# Shaping an antibody against a carboxymuconolactone decarboxylase-like protein

The target is a carboxymuconolactone decarboxylase-like domain-containing protein from Actinomycetes. Its binding site spans several helices and a proline-containing loop, and the binder is an antibody Fv.

Target sequence: MRSPEDVERGRARFAEIMSFPAPTSDVPFVRDGVVASVFGDLWTRDGLSDRDRRLISITCACQSAVPGAIEQHLRAALGSGDLSMAELQEFLLHFAYYAGWPRASQVHQILTALAAELGPETEAPA

Starting Fv: VH: QVQLQESGPGLVKPSETLSLTCTVSGFPVSRSAWSWIRQPPGKGLEWIGYIAPNGYTNFHSPLKSRVTISVDTSKNQFSLKLSSVTAADTAVYYCAKQTVGLFAGEISPSEFDYWGQGTLVTVSS VL: DIQMTQSPSSLSASVGDRVTITCRASENIGGLLAWYQQKQGKAPKLLLYARGRKFDGVPSRFSGSGSGTDYTLTISSLQPEDFATYFCQHLGSDTWTFGQGTKLEIK

Modelled complex:
């Protein structure tokens, strides 16, 4: 069981990356895995930028064909300003060539829905 | 377009139960989290409690023994009951929608993006 | 429970002024803060959320900044419609706490 200090570090980093509060479930998958380890340990490392880490996480979600994870990471990337809609469209094309068009078509549908929901003026960081 | 409207009696006698309903249009009540917030005249905002899509509730600690929040999905409404009221419960009562984050199958309610117009409830003999 | 302390509690300013309102959290909140505007007799309206993102329709003169425990709302050039009470709020996981409010009045 991870320490409360590790969990609080993970909660703070989750907030910065995902732009909403971290989940509060006490099950080990959420508390120790998602919050403390993924966001507290991994996303606090210096070796890659947040932008680079987002592209890796997005790619993994897209390859696993998990619509909820795909949407959440794409939404967070757009909302943070770390990736633009134009950059995510380039990502989608790149992904299609390496991972195949059926999976990319699913990602295309999700990205299209997000573009319609968010509109172009919501992507600019300060 | 999401709209919220509070309804219920504007006058409640001490020791009785304050009962309010929020009618939601433009969004399914089952797909978000919903809060009640109050504001005594001339004072700040006090969060009362919320209900999540899965039926989970939580409340402002000093109020929790007196508060019930429930949802009626067939009418697209959620409700507040506050028992054993006193003059200190006189306030404008707002219902509000929360945005929800979803990660790893878990929901996380966040900011209050849409509010009702508020309804004044006075506790008086 | 996280306490949110706003300063000042009230402020007088003229149209065209630059105004700054401060919100301090009792502990690090990781940028999870929202700002609301409430005009006399009306419901609050969401202005800013998370790390200073503007809610739909909020004018560009409104901006938010800060990190850790200290956050600010800035209005770069005050307009007549901006006279209102402003509340900050911690975006908690399971409970939510508002600052006590800052009333912005015309000088």
């Amino acid at each position: 069981m991870r320490s409360p200090e590790d969990v609080e570090r993970g909660r703070a980093r989750f907030a910065e990356i995902m732009s909403f509060p971290a989940p509060t479930s006490d099950v080990p998958f959420v508390r120790d895995g998602v919050v403390a380890s993924v966001f507290g340990d991994l996303w606090t490392r210096d070796g890659l930028s947040d932008r680079d880490r987002r592209l890796i996480s997005i790619t993994c979600a897209c390859q696993s064909a998990v619509p909820g994870a795909i949407e959440q990471h794409l939404r967070a990337a757009l909302g943070s300003g770390d990736l633009s809609m134009a950059e995510l469209q380039e990502f989608l094309l790149h992904f299609a060539y390496y991972a195949g068009w059926p999976r990319a078509s699913q990602v295309h549908q999700i990205l299209t829905a997000l573009a319609a929901e968010l509109g172009p003026e919501t992507e600019a960081p300060a | 377009q999401v709209q919220l409207q509070e309804s219920g009696p504007g006058l409640v006698k001490p020791s009785e139960t304050l009962s309010l309903t929020c009618t939601v249009s433009g969004f399914p009540v089952s797909r978000s989290a919903w809060s009640w917030i109050r504001q005594p005249p001339g004072k700040g905002l006090e969060w009362i409690g919320y209900i999540a899509p899965n039926g989970y509730t939580n409340f402002h600690s000093p109020l929790k023994s007196r508060v019930t929040i429930s949802v009626d999905t067939s009418k697209n409404q959620f409700s507040l009951k506050l028992s054993s009221v006193t003059a200190a419960d006189t306030a404008v009562y707002y219902c509000a929608k929360q945005t929800v984050g979803l990660f790893a199958g878990e929901i996380s309610p966040s900011e209050f993006d849409y509010w009702g117009q508020g309804t004044l409830v006075t506790v008086s003999s | 429970d996280i306490q949110m302390t706003q300063s000042p509690s009230s402020l007088s300013a003229s149209v065209g002024d630059r105004v700054t309102i401060t919100c301090r959290a009792s502990e690090n909140i990781g940028g999870l803060l929202a700002w609301y505007q409430q005009k006399q007799g009306k419901a609050p309206k969401l202005l800013l959320y998370a790390r200073g993102r503007k809610f739909d329709g909020v004018p560009s003169r409104f901006s938010g900044s800060g990190s850790g425990t200290d956050y600010t709302l800035t209005i770069s050039s005050l307009q007549p419609e901006d006279f209102a009470t402003y509340f900050c709020q911690h975006l908690g996981s399971d409970t939510w706490t508002f600052g006590q409010g800052t009333k912005l009045e015309i000088k």

All structures and mutation effects described here are computed predictions, not measurements. Numbering is sequential along each chain, and antibody residues are marked heavy or light.

In the starting model, heavy F103 of CDR-H3 nestles among target F14, M18, F20, V34, F39, Q72 and H73. Light L32 of CDR-L1 rests on target A15, F20 and P21. Each round mutates the running best and is compared with it.

## Round 1

Heavy G101→P / light R51→T is predicted to be strongly deleterious. Heavy G101, in CDR-H3, grazes target F20, while light R51, in CDR-L2, lies against target E16 and hydrogen-bonds to its backbone. The variant has no reliable docked structure, so its contacts cannot be read. Proline may constrain the loop, and threonine may be too short to replace arginine. The starting design remains the running best.

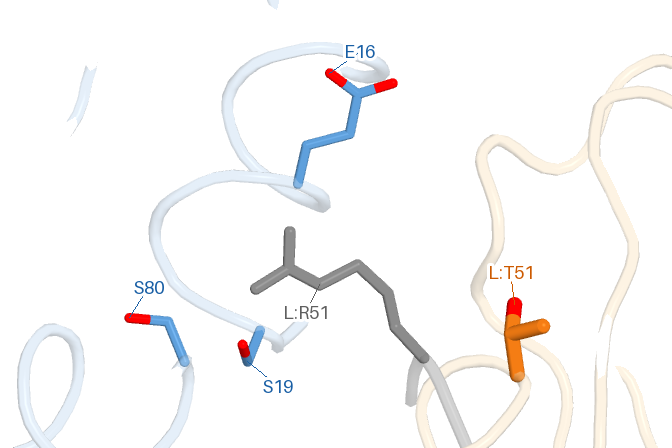
Light R51→T, laid onto the earlier design's pose near target E16, S19 and S80, with the old side chain gray, the new one orange and target residues blue. Dashes in these pictures mark polar contacts in a single prediction; some don't hold up in repeat predictions, and the text doesn't count them.

## Round 2

Heavy G101→W / S108→R / S110→T, all in CDR-H3, is predicted to be neutral. Heavy W101 reaches target F20 and R75, and heavy T110 settles against target P21. Heavy R108 gives up serine's contact with target F20 and moves its hydrogen bond from the backbone of target P21 to that of A22. Meanwhile, heavy F103 gains target P23 but loses M18 and F39. Gains and losses may cancel, and nothing is carried forward.

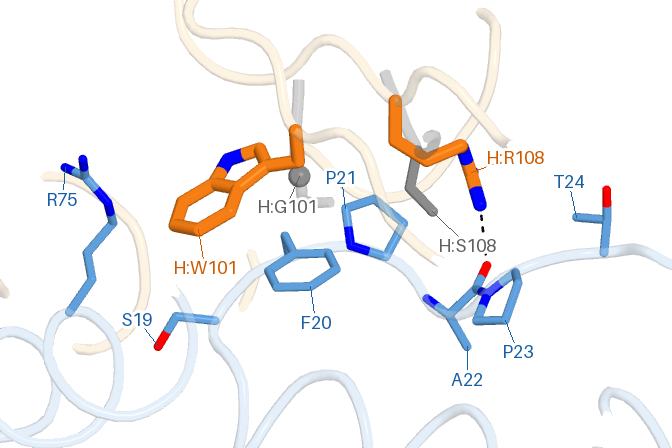
Heavy S108→R and G101→W with target residues S19 to T24 and R75.

## Round 3

Heavy S108→G / light G30→S / S93→I is expected to reduce affinity sharply. Heavy S108 normally hydrogen-bonds to the backbone of target P21, light S93 in CDR-L3 bonds to target R11, and light G30 in CDR-L1 only skims the target. The model cannot place the variant with confidence. Removing both serine hydroxyls is a plausible cause, although no mutation is isolated. The starting design stays.

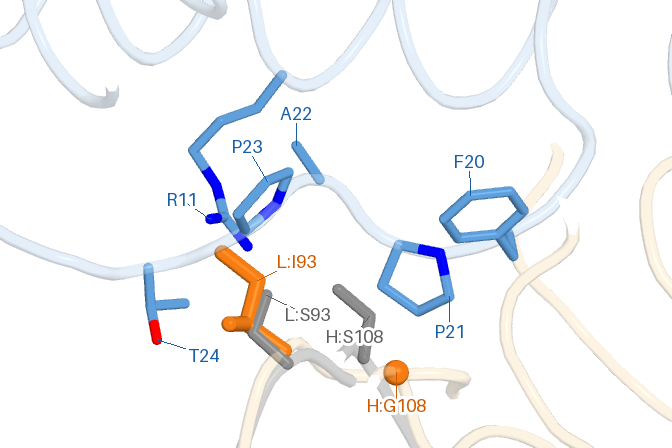
Light S93→I and heavy S108→G, laid onto the earlier design's pose, with target R11 and F20 to T24.

## Round 4

Light G30→H / L91→I is expected to enhance affinity. Where glycine hardly reached the helix bearing target A12, A15 and E16, histidine now rests on A12. In CDR-L3, isoleucine branches closer to the backbone than leucine and turns a glancing contact with target P21 into real packing. Both may fill small gaps, and the pair becomes the running best.

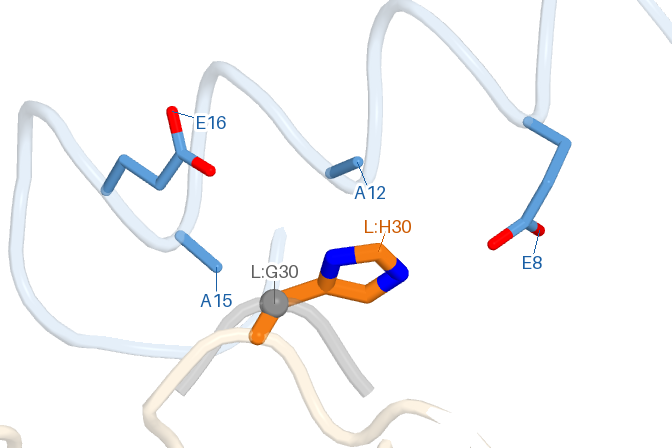
Light G30→H with target E8, A12, A15 and E16.

## Round 5

Heavy S110→T / light K54→R is predicted to be beneficial. Heavy residue 110 only brushes target F20 and P21 before and after, and light residue 54, in CDR-L2, has no consistent target contact in either form. The contacts do not explain the gain. Both mutations join the running best.

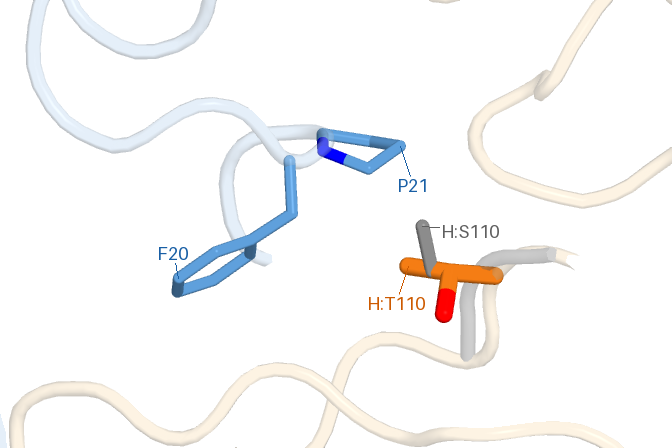
Heavy S110→T beside target F20 and P21.

## Round 6

With heavy G101→K / L102→Y / S108→T, affinity is expected to rise. Heavy K101 lies against target F20 and Q72, which suggests that its long hydrocarbon stem is useful despite the like charge of target R75 nearby. Heavy T108 trades serine's hydrogen bond for packing on target P21, keeping F20. Heavy Y102 actually touches target Q72 less than leucine did.

The loop also resettles: heavy F103 exchanges target V34 and F39 for A69, and heavy A104 picks up V34. The credit cannot be divided, and all three mutations are carried forward.

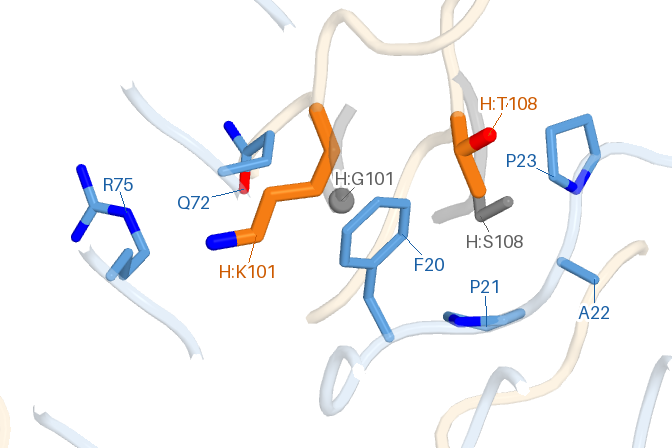
Heavy S108→T and G101→K with target F20 to P23, Q72 and R75.

## Round 7

Light H30→K / I91→R is expected to reduce affinity greatly. In the running best, light H30 rests on target A12 and also hydrogen-bonds to E16. Lysine loses that bond, though it forms a salt bridge with target E8 and packs on A12 and A15. Light R91 loses isoleucine's close fit on target P21. A long, charged side chain may suit that nonpolar ring poorly, and the new salt bridge does not rescue the pair. Neither is kept.

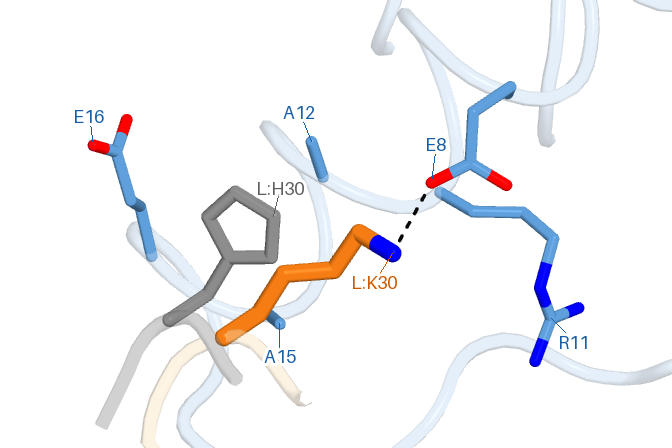
Light H30→K with target E8, R11, A12, A15 and E16.

## Round 8

A large loss of affinity is predicted for heavy K101→G / light R51→N / I91→L. The two reversions loosen the contacts with target F20, Q72 and P21. Light N51 replaces the bond to the target E16 backbone with bonds to S19 and the A15 backbone. The pose shifts, and heavy F103 returns to target V34 and F39, leaving A69 and Q72. The new hydrogen bonds apparently cannot make up for these changes, and the running best stands.

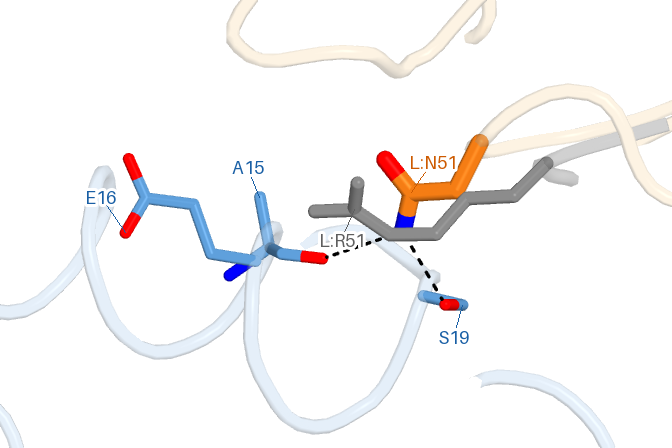
Light R51→N with target A15, E16 and S19.

## Round 9

Heavy Y102→R / light R51→K is expected to leave affinity about the same. Heavy residue 102 stays in loose contact around target G68 and Q72, so its identity may matter little. Light K51 preserves the hydrogen bond to the target E16 backbone and packs against that residue, suggesting that either long, basic side chain can serve. The variant is not adopted.

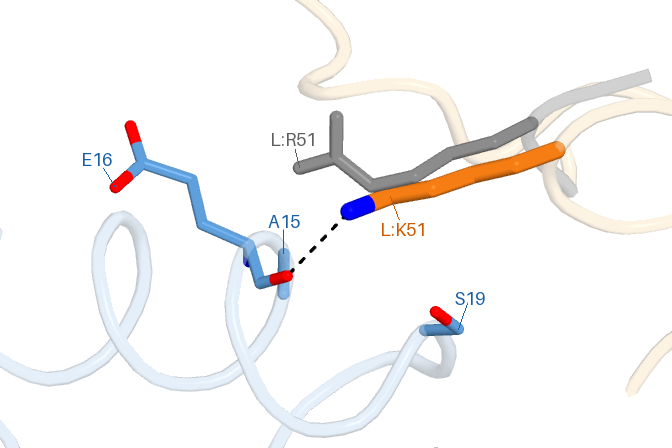
Light R51→K near target A15, E16 and S19.

## Round 10

The double reversion heavy K101→G / light H30→G is predicted to be highly deleterious. The heavy-chain glycine only grazes target F20 and Q72, and the light-chain glycine loses target A12 and E16. Heavy F103 again moves toward target V34 and F39, giving up F20, A69 and Q72. A similar move accompanies glycine in round 8, hinting that heavy residue 101 helps position this ring. The running best is unchanged.

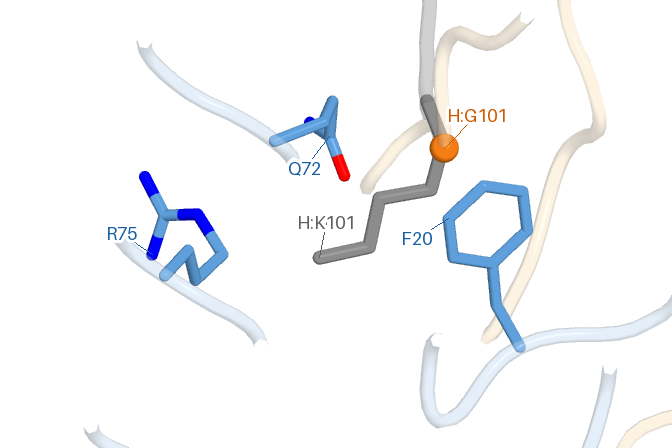
Heavy K101→G with target F20, Q72 and R75.

## Round 11

Heavy K101→T / light R51→K is expected to reduce affinity. Threonine still touches target F20 and Q72 and removes the like charge near R75, but heavy F103 loses target A69. Light K51 keeps the bond to the target E16 backbone. Since it also appears in the neutral pair of round 9, the shorter side chain at heavy 101 is the likelier cause. Both mutations are set aside.

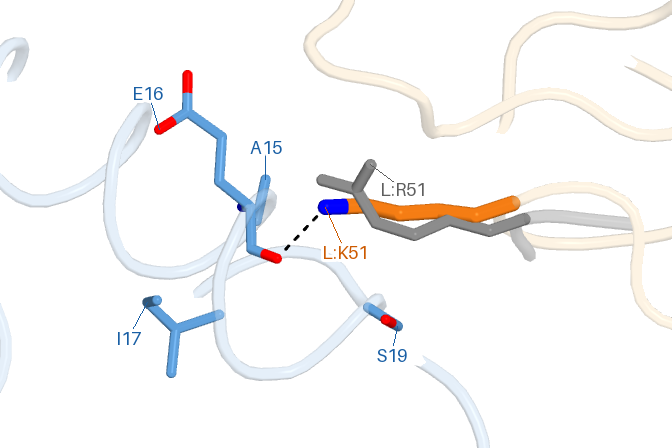
Light R51→K with target A15, E16, I17 and S19.

## Round 12

For heavy K101→P / light R53→Q, the predicted effect is deleterious. Proline keeps target F20 but no longer packs on Q72, and it restricts the CDR-H3 backbone. In CDR-L2, light residue 53 moves its contact from target L118 to G79. Either change could contribute, though proline at heavy 101 also features in the loss of round 1. The running best holds.

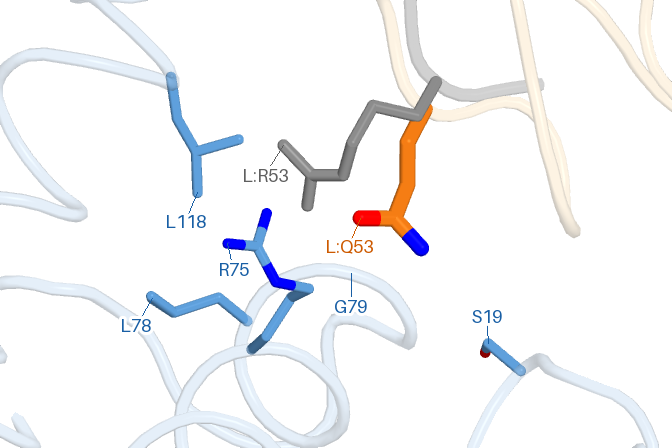
Light R53→Q with target S19, R75, L78, G79 and L118.

## Round 13

Heavy T110→I / light H30→Y is expected to lower affinity. Isoleucine packs on target P21, which threonine only brushes. Tyrosine covers target A12 and A15 and hydrogen-bonds to E8 instead of E16. The added packing does not explain a loss, but as in round 7, the result fits a preference for bonding to target E16. The pair is discarded.

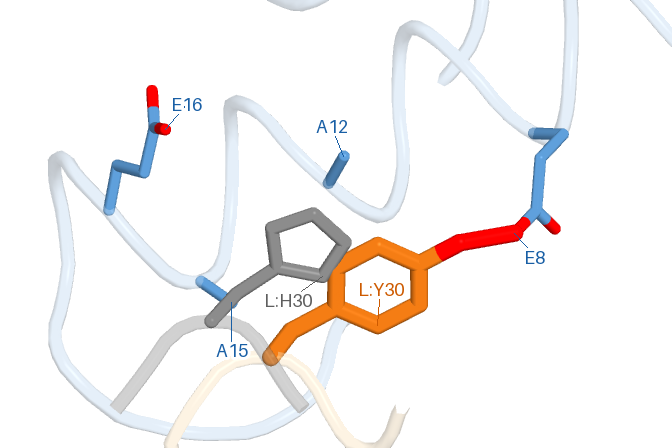
Light H30→Y with target E8, A12, A15 and E16.

## Round 14

Light A50→R / G92→S is predicted to be deleterious. Both small residues originally make only faint contact. In CDR-L2, light R50 now reaches target F20 and bonds to the S19 backbone, while in CDR-L3 the backbone of light S92 bonds to target R11.

Established contacts disappear, however: light R51 loses its bond to target E16, light I91 leaves target P21, and heavy F103 leaves target A69. The extra bulk may displace its neighbours, and the mutations are not retained.

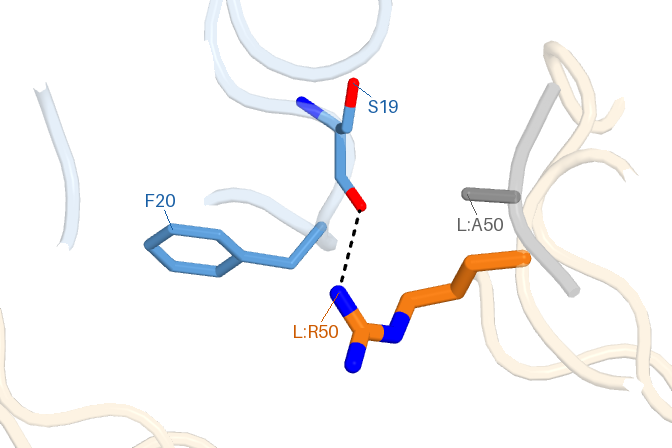
Light A50→R beside target S19 and F20.

## Round 15

Little change in affinity is expected from light R53→G / I91→V. Glycine gives up the contact with target L118, while valine, β-branched like isoleucine, still packs on target P21. This suggests that the L118 contact is dispensable, which makes heavy P101 the stronger suspect in round 12. The running best stays.

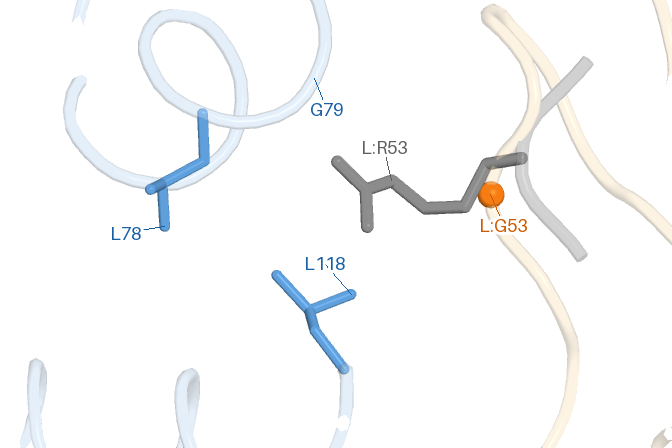
Light R53→G with target L78, G79 and L118.

## Round 16

Light Y49→E / R54→S is predicted to be neutral. Light Y49, a framework residue, just brushes target E117, and light R54 just brushes target T122. Neither replacement makes a lasting contact, so this edge of the interface seems to contribute little. Neither mutation is carried forward.

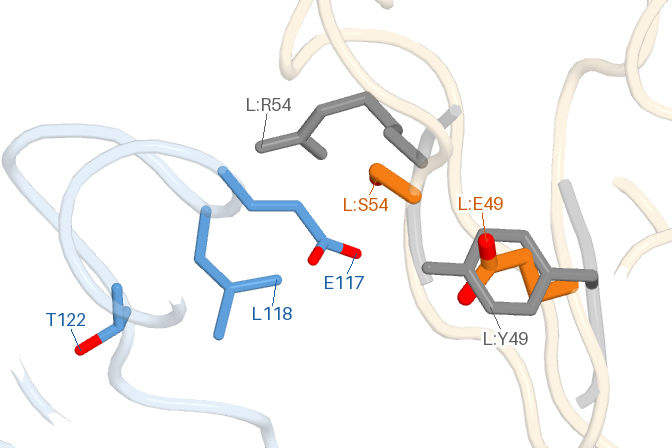
Light R54→S and Y49→E with target E117, L118 and T122.

## The overall best design

The best design comes from round 6 and combines heavy G101→K / L102→Y / S108→T / S110→T with light G30→H / K54→R / L91→I. Its interface is modelled with confidence, and its predicted affinity is far better than that of the starting Fv.

Final Fv: VH: QVQLQESGPGLVKPSETLSLTCTVSGFPVSRSAWSWIRQPPGKGLEWIGYIAPNGYTNFHSPLKSRVTISVDTSKNQFSLKLSSVTAADTAVYYCAKQTVKYFAGEITPTEFDYWGQGTLVTVSS VL: DIQMTQSPSSLSASVGDRVTITCRASENIHGLLAWYQQKQGKAPKLLLYARGRRFDGVPSRFSGSGSGTDYTLTISSLQPEDFATYFCQHIGSDTWTFGQGTKLEIK

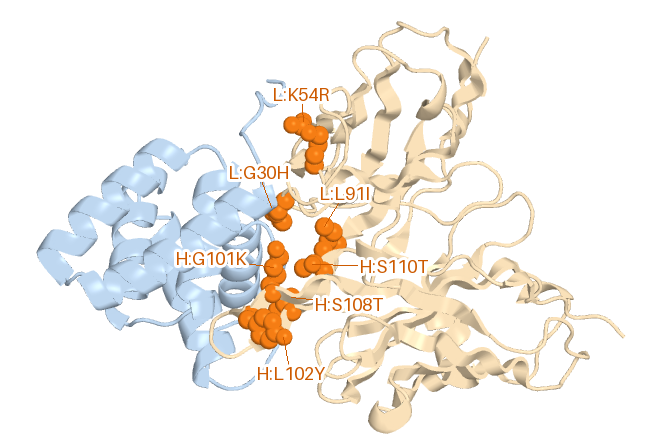
The whole final complex, with the target pale blue, the binder pale orange and side chains that differ from the start as orange spheres.

## What this target wants from a binder

The predictions favor nonpolar packing around target F20 and P21. Heavy F103, never mutated here, places an aromatic ring among target F14, M18, F20, A69, Q72 and H73, with heavy A104, heavy E106 and light L32 adding contacts around it. Heavy 101 appears to suit a long side chain that spans target F20 and Q72, as lysine does. Beside target P21, the favored residues are threonine at heavy 108 and isoleucine or valine at light 91.

Target E16 is the favored polar partner, bonded by histidine at light 30 and, through its backbone, by arginine or lysine at light 51. Heavy 102 and light 49, 53 and 54 appear more tolerant.

Because mutations come in groups, the warnings are inferences too. The predictions disfavor proline or a return to glycine at heavy 101, arginine at light 91, shorter side chains at light 51, and added bulk at light 50 and 92. They also disfavor variants that gain bonds to target E8, R11 or S19 while giving up those to E16.